Redesigning a nanobody against ribose 5-phosphate isomerase B

A protein surface that mixes greasy side chains with polar and charged ones poses a chemical problem: a binder must cover the nonpolar patches while replacing the hydrogen bonds that the polar groups make with water. Here the surface is a largely helical site on bacterial ribose 5-phosphate isomerase B, and the binder is a nanobody. Every structure and binding change described is a computational prediction, not an observation.

The target sequence is MKIALGCDHIVTEIKDEVHQYLLSLGHEVIDCGTHDKERTHYPIYALKVAQHVANHSVERGIVICGTGVGISVSATKVKGTRVVLTRDAYTARMAREKYDANVLGMGGRIVGMGLMQEIIDTFLATKYTEKNTKFIQSIEQLETHKDVPQLEIFDEYLQRWEAGHYTDS

The starting nanobody is QVQLVESGGGLVQAGGSLRLSCAASGSTSSIVNMGWYRQAPGKERELVAAIHLKFDATYYADSVKGRFTISRDNAKNTVYLQMNSLKPEDTAVYYCAASVRGEAGLYWGQGTQVTVSS

The two are predicted to dock like this:
Amino acid sequence: MKIALGCDHIVTEIKDEVHQYLLSLGHEVIDCGTHDKERTHYPIYALKVAQHVANHSVERGIVICGTGVGISVSATKVKGTRVVLTRDAYTARMAREKYDANVLGMGGRIVGMGLMQEIIDTFLATKYTEKNTKFIQSIEQLETHKDVPQLEIFDEYLQRWEAGHYTDS
Amino acid sequence: QVQLVESGGGLVQAGGSLRLSCAASGSTSSIVNMGWYRQAPGKERELVAAIHLKFDATYYADSVKGRFTISRDNAKNTVYLQMNSLKPEDTAVYYCAASVRGEAGLYWGQGTQVTVSS
């Protein structure tokens, strides 16, 4: 499965462990960063992951920050995403079955790697039931989203990125 | 702790078949997935096939799809790689690997040589 993965600087090492876990299962991973522990801003990485999901270059996104809240809230602002923030596998399964969730948010300071792996496994393995489409559409009608945002909204960070202050693989 | 032991490697002619086995022992109840990697001389180790032991989800590298099949016997904590229609480019050391719940990295077997002659 093609997966986009992103995090802020708080949980870079946790994201790297998740990256290796996904690779061990044969998934194709786009690591959107961040790649070091230098302070950065989680909406950038939420946008990078969400762009891949919204443009269908990946099937799923995974976003991680300290609590998962900020990066998940940011990702849900991007048109075409259906984001779930969860700390348990049951909620991940329900989000897939009933909401057709395409982005998983988690807090790297909230859940340990064992539970995180279980949440990921459930999120990636669970199929949408195809029975709640009208409900999902009604949810999407409550929100007015602009087109998929462009990274230029973060011009200062993009300039630092090109100068080698941040890395993306 | 988990120990992995491969068997079934050897010399085979192109178009032939081999079946690799990987037996796991130790704390096997915590194994999440098992897979086969291979490394040809001068090449990086690459994932060939993997299986998730809870969901039975399988992965195959594009170079082996339709020729190789991963399977398991949970009663024996063993995974198999059935290799059919072997090609000289399949020549490598094949390693069994396992991921364990909550641990970083992989456990590795010692490797078994597969040599496909033309």
């Amino acid at each position: 499965m093609k997966i986009a993965l992103g995090c802020d600087h708080i949980v870079t090492e946790i994201k790297d462990e998740v990256h290796q876990y996904l690779l061990s299962l044969g998934h194709e991973v786009i690591d959107c960063g961040t790649h070091d522990k230098e302070r950065t801003h989680y909406p950038i990485y939420a946008l990078k992951v969400a762009q891949h999901v919204a443009n269908h270059s990946v099937e799923r996104g995974i976003v991680i920050c300290g609590t998962g809240v900020g990066i998940s809230v940011s990702a849900t602002k991007v048109k075409g995403t259906r984001v779930v923030l969860t700390r348990d596998a049951y909620t991940a399964r329900m989000a897939r079955e009933k909401y057709d969730a395409n982005v998983l948010g988690m807090g790297g300071r909230i859940v340990g790697m064992g539970l995180m792996q279980e949440i990921i496994d459930t999120f990636l393995a669970t199929k949408y039931t195809e029975k709640n489409t009208k409900f999902i559409q009604s949810i999407e009608q409550l929100e007015t989203h602009k087109d998929v945002p462009q990274l230029e909204i973060f011009d200062e960070y993009l300039q630092r990125w090109e100068a080698g202050h941040y890395t993306d693989s | 702790q988990v120990q992995l032991v491969e068997s079934g490697g050897g010399l085979v002619q192109a178009g032939g078949s081999l079946r690799l086995s990987c037996a796991a022992s130790g704390s096997t109840s915590s194994i999440v997935n098992m897979g086969w990697y291979r490394q040809a001389p001068g090449k990086e180790r690459e994932l060939v096939a993997a299986i998730h032991l809870k969901f039975d989800a399988t992965y195959y590298a594009d170079s082996v799809k339709g020729r190789f099949t991963i399977s398991r016997d949970n009663a024996k904590n063993t995974v198999y790689l059935q290799m059919n229609s072997l090609k000289p480019e399949d020549t490598a050391v094949y390693y069994c690997a396992a991921s364990v719940r909550g641990e970083a990295g992989l456990y590795w077997g010692q490797g078994t040589q597969v040599t496909v002659s033309s």

Residues are numbered sequentially along each chain, not by an antibody scheme. The nanobody's three binding loops begin by meeting target Tyr21, Ser24 and Leu25 (CDR1), Leu25, Gly26 and Asp121 (CDR2), and Glu17, Gly114 and Gln117 (CDR3). Every substitution is in the binder and is made on the running best, initially the starting design.

Upon p.Arg101Leu, the complex is predicted to form less readily. Arg101 in CDR3 lies against target Gly114 and hydrogen-bonds to its backbone. Leucine has no side-chain donor, which may explain why the design has no reliable pose. The starting design is kept.

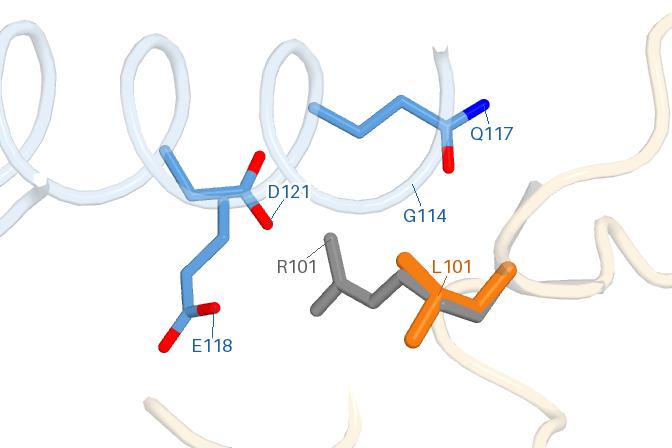
The p.Arg101Leu substitution overlaid on the earlier pose near target Gly114, Gln117 and Glu118, with the old side chain gray, the new one orange and target residues blue. Dashes in these pictures mark polar contacts in a single prediction; the discussion ignores those that don't recur across predictions.

After p.Asn33Val/p.Val100Leu, the binder is expected to lose affinity. Asn33 in CDR1 hydrogen-bonds to target Ser24 and touches Leu25, while Val100 in CDR3 only grazes Gln117. Valine cannot make that hydrogen bond, and leucine adds bulk, but without a dependable model neither can be singled out. Both are discarded.

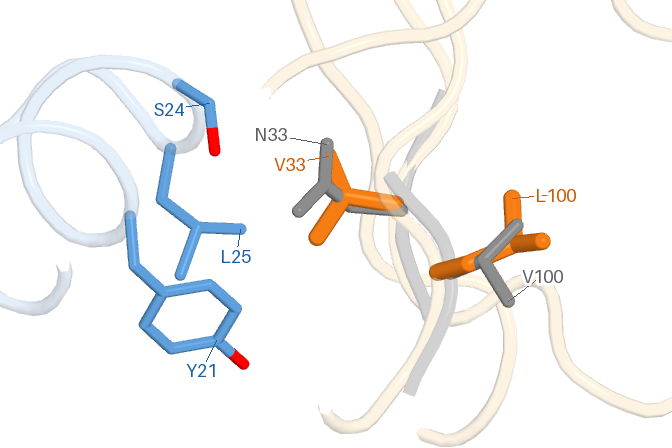
The p.Asn33Val/p.Val100Leu substitutions overlaid on the earlier pose near target Tyr21, Ser24 and Leu25.

Relative to the running best, p.Ser99Asn makes the nanobody a better predicted binder. Ser99 in CDR3 scarcely reaches target Tyr21 and Ser24. The longer asparagine packs against Tyr21 and hydrogen-bonds to Ser24, while binder Asn33 gives up its own bond to that serine. The gain plausibly comes from one side chain serving both a ring and a hydroxyl. This design becomes the running best.

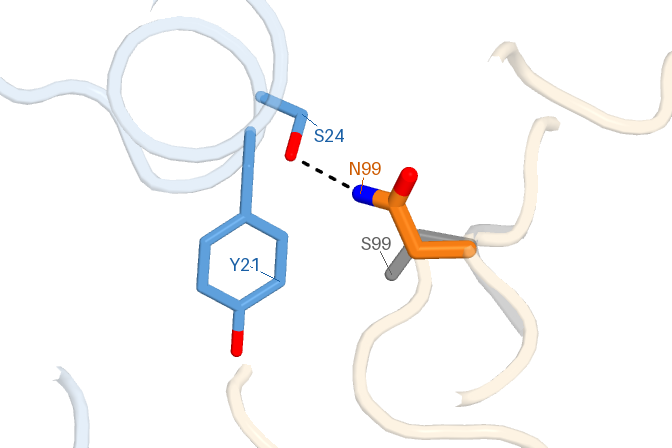
The p.Ser99Asn substitution beside target Tyr21 and Ser24.

For p.Ala50Val/p.Glu103Gln, the prediction is little or no change. Valine at position 50 in CDR2 touches target Leu25 as alanine does, but binder His52 loses its contact there, so one packing partner may simply be displacing another. In CDR3, glutamine at 103 brushes target Gln117 as lightly as glutamate does. The pair is not carried forward.

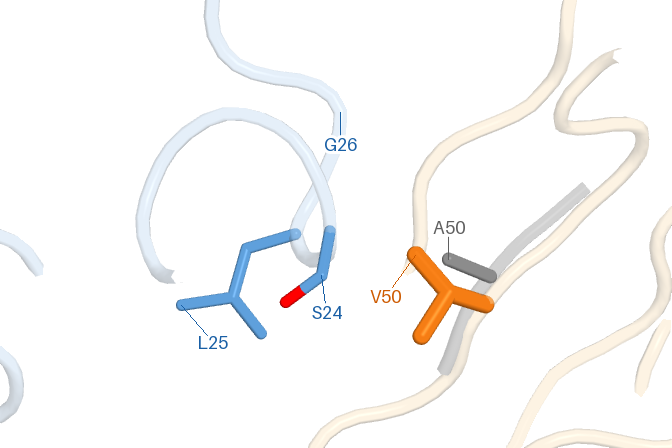
The p.Ala50Val substitution beside target Ser24, Leu25 and Gly26.

When p.Val32Ile/p.Ala50Val is introduced, predicted binding improves. Val32 in CDR1 touches target Tyr21, and isoleucine, one carbon larger, reaches Gln117 as well. Val50 again meets Leu25 while His52 lets go of it. Elsewhere, the backbone of binder Glu103 gains a hydrogen bond to Gln117, and binder Leu106 settles against target Ser24. The earlier neutral result with Val50 points toward Ile32, although neither is tested alone. Both enter the running best.

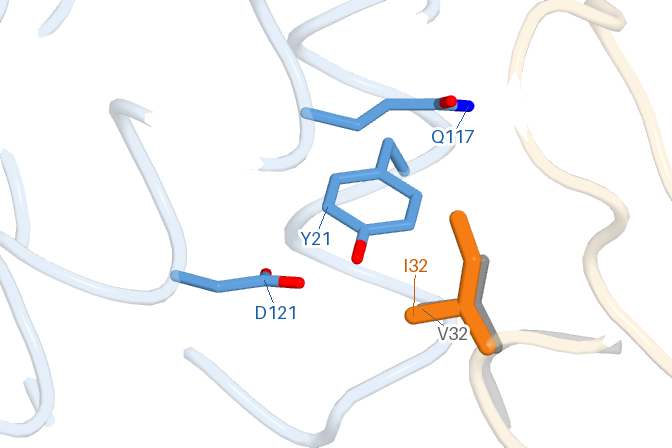
The p.Val32Ile substitution beside target Tyr21, Gln117 and Asp121.

Relative to the running best, p.Tyr59Gln/p.Gly102Trp probably binds far worse. Tyr59 in CDR2 rests on target Gly26, a loop residue with no side chain to obstruct a flat ring. Gly102 in CDR3 hydrogen-bonds through its backbone to target Gln117. The design yields no trustworthy pose, which could reflect the lost ring, crowding by tryptophan, or both. It is set aside.

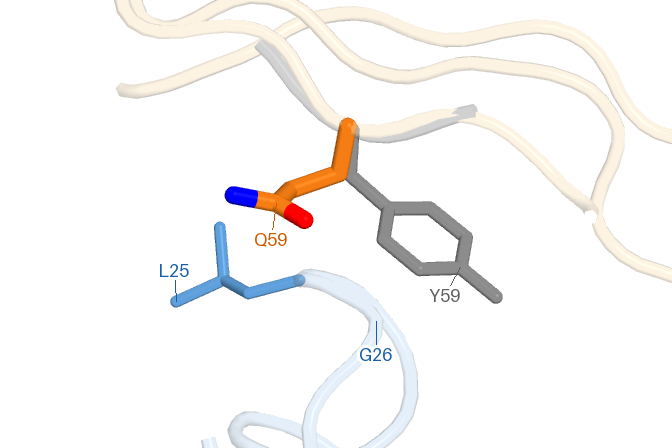
The p.Tyr59Gln substitution overlaid on the earlier pose near target Leu25 and Gly26.

Upon p.Asn33Asp/p.Arg101Thr, the modelled complex forms much less readily. At this stage Asn33 touches target Leu25, and Arg101 lies along Glu118 as well as bonding to Gly114. Aspartate would put a charge beside a greasy leucine, and threonine lacks arginine's reach and positive charge. Either could be costly, and no clear pose emerges to distinguish them. Neither is kept.

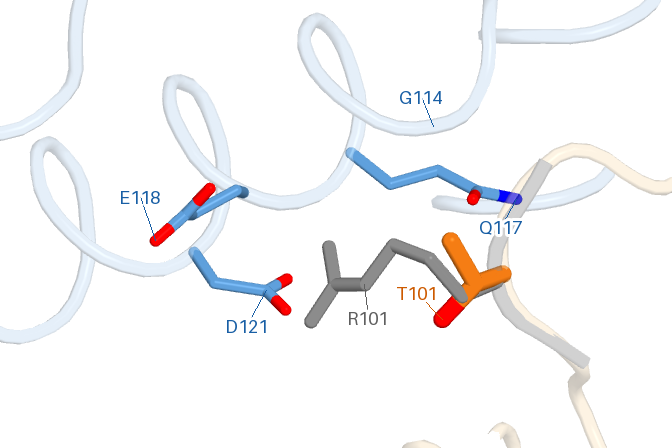
The p.Arg101Thr substitution overlaid on the earlier pose near target Gly114, Gln117 and Glu118.

After p.Gly102Ser/p.Leu106Phe, the binder shows a large predicted loss in affinity, and its placement is uncertain. Even serine may hinder the close backbone approach that Gly102 makes to target Gln117. Phenylalanine, further along CDR3, may be too broad for the spot where Leu106 meets target Ser24. The running best stands.

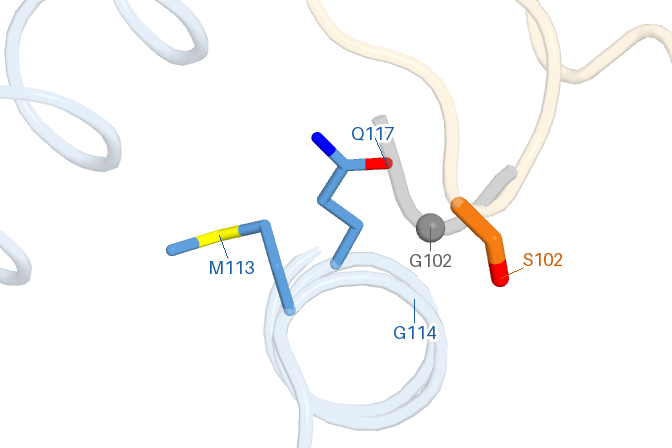
The p.Gly102Ser substitution beside target Met113, Gly114 and Gln117.

Relative to the running best, p.Phe55Pro/p.Tyr59Arg makes the nanobody a far poorer binder in the model. Both aromatic contacts of CDR2 are replaced together: Phe55 against target Asp121 and Ala125, and Tyr59 against Gly26. Proline also constrains the backbone, and arginine brings a flexible, charged chain. No convincing complex results, the two effects cannot be separated, and the design is dropped.

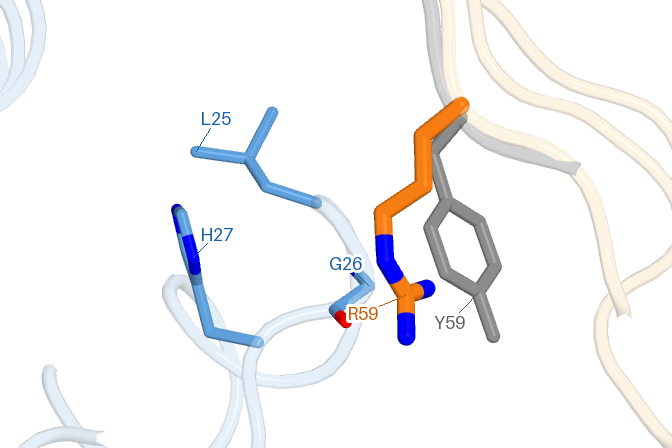
The p.Tyr59Arg substitution overlaid on the earlier pose near target Leu25, Gly26 and His27.

For p.His52Tyr/p.Glu103Lys, the forecast is much worse binding, with no settled pose. His52 in CDR2 touches target Asp121 and hydrogen-bonds to it, and tyrosine would hold its donor farther out, perhaps overshooting the carboxylate. Glu103 bonds to target Gln117 through its backbone, so that contact does not explain any effect of reversing its charge. Both are rejected.

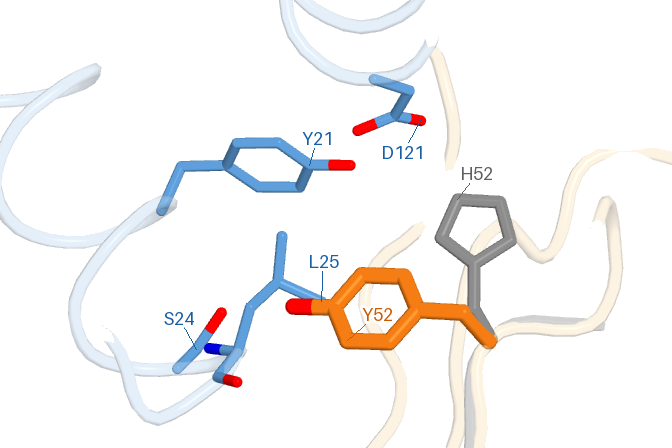
The p.His52Tyr substitution overlaid on the earlier pose near target Tyr21, Leu25 and Asp121.

When p.Gly102His is introduced, predicted binding declines sharply. Histidine retains the backbone atoms with which glycine bonds to target Gln117, yet the model cannot place the binder with assurance. Together with the tryptophan and serine designs, this single substitution suggests that the position needs glycine's small size or its backbone freedom. Gly102 stays.

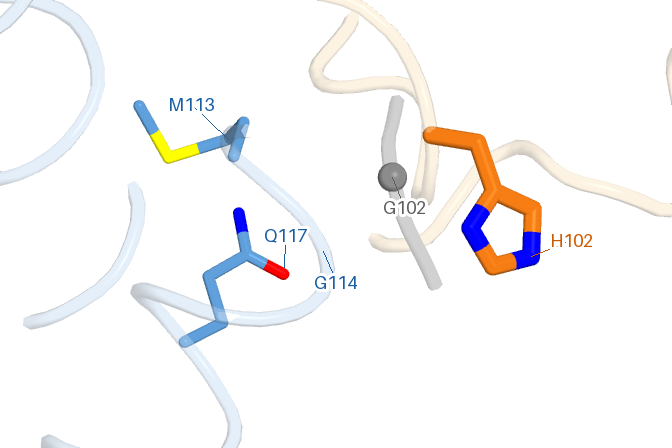
The p.Gly102His substitution beside target Met113, Gly114 and Gln117.

Relative to the running best, p.Arg101Tyr is expected to bind far worse. Tyrosine can donate a hydrogen bond, but it is rigid and neutral, and the design has no reliable pose. Arginine's flexible reach to target Gly114, and perhaps its charge near Glu118, seem hard to replace. Arg101 is retained.

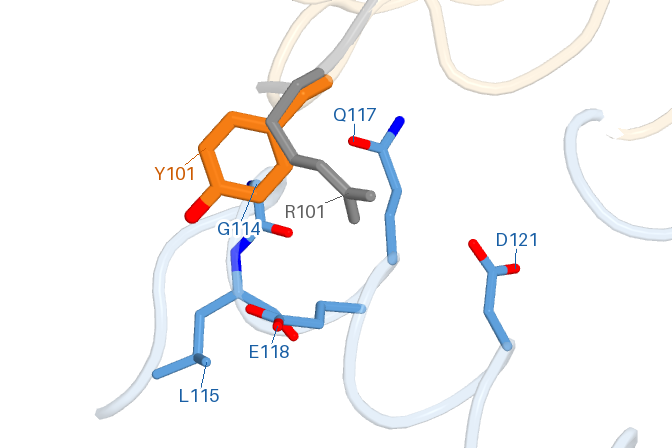
The p.Arg101Tyr substitution overlaid on the earlier pose near target Gly114, Gln117 and Glu118.

Upon p.Asn33Trp, the complex is computed to form much less readily, and its geometry is unresolved. Tryptophan might seem a natural partner for target Leu25, which Asn33 touches. However, binder Val50 also packs there, and the double ring probably finds too little room. The substitution is not adopted.

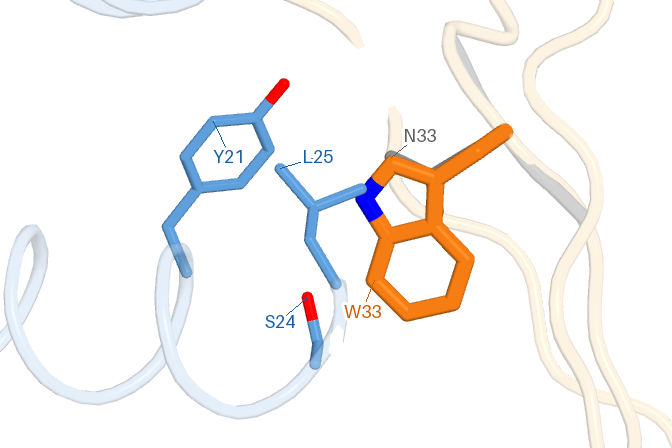
The p.Asn33Trp substitution overlaid on the earlier pose near target Tyr21, Ser24 and Leu25.

After p.Arg101Ala/p.Leu106Ile, the model shows a large loss in affinity and no dependable pose. Alanine removes most of the side chain that meets target Gly114 and Glu118, while isoleucine moves the branch point of the residue touching Ser24. The other results at position 101 make arginine's loss the likelier cause, without clearing Ile106. The running best is unchanged.

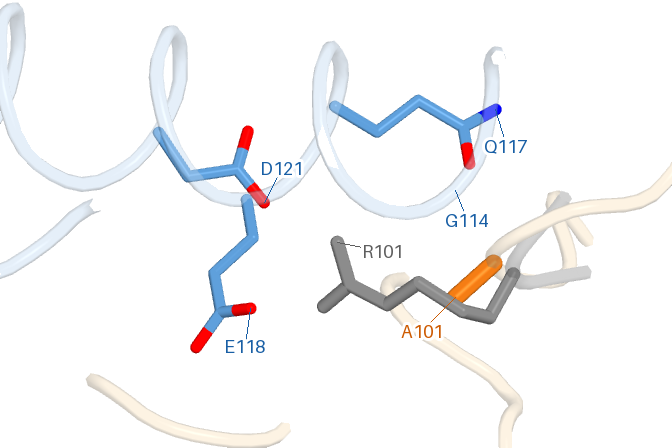
The p.Arg101Ala substitution overlaid on the earlier pose near target Gly114, Gln117 and Glu118.

Relative to the running best, p.Asn33Thr/p.Glu103Gln makes the nanobody a better predicted binder. Thr33 keeps the contact with target Leu25, Gln103 keeps the backbone bond to Gln117, and binder Arg101 no longer touches target Glu118. These contacts do not explain the gain. Threonine's methyl group may suit leucine, and glutamine removes a negative charge near an acidic surface, but neither is isolated, and Gln103 appeared earlier in a neutral pair. Both are carried forward.

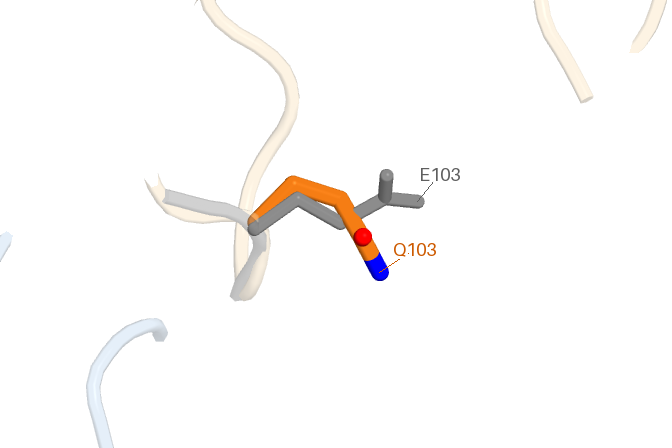
The p.Glu103Gln substitution, with no target residue close enough to be drawn.

This design, p.Val32Ile/p.Asn33Thr/p.Ala50Val/p.Ser99Asn/p.Glu103Gln, is the best overall. It is predicted to bind far better than the start, and its interface is modelled with confidence.

Its sequence is QVQLVESGGGLVQAGGSLRLSCAASGSTSSIITMGWYRQAPGKERELVAVIHLKFDATYYADSVKGRFTISRDNAKNTVYLQMNSLKPEDTAVYYCAANVRGQAGLYWGQGTQVTVSS

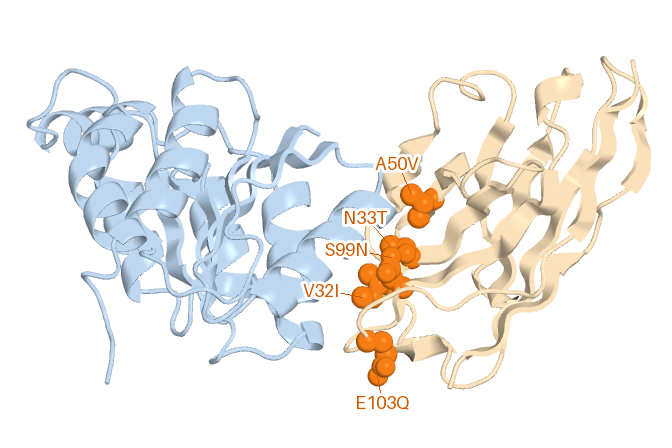
The whole final complex, with the target pale blue, the binder pale orange and side chains that differ from the start shown as orange spheres.

For this target, the predictions favor compact side chains around Tyr21, Ser24 and Leu25. Binder Ile32 spans Tyr21 and Gln117, Thr33 and Val50 share Leu25, and Leu106 rests on Ser24. Position 99 is best served, of the two residues compared, by an amide that reaches both Tyr21 and Ser24.

Around the other helix, they favor keeping binder Arg101 against target Gly114, and glycine at 102, whose backbone joins that of Gln103 in bonding to target Gln117. Binder Ala104 adds a contact with target Glu17. In CDR2, the favored design retains a histidine donor at 52 for target Asp121 and aromatic rings at 55 and 59 for Asp121, Ala125 and Gly26, although these three are tested only in paired substitutions. The clearest things to avoid are replacing Arg101, adding a side chain at 102 and placing a bulky ring at 33.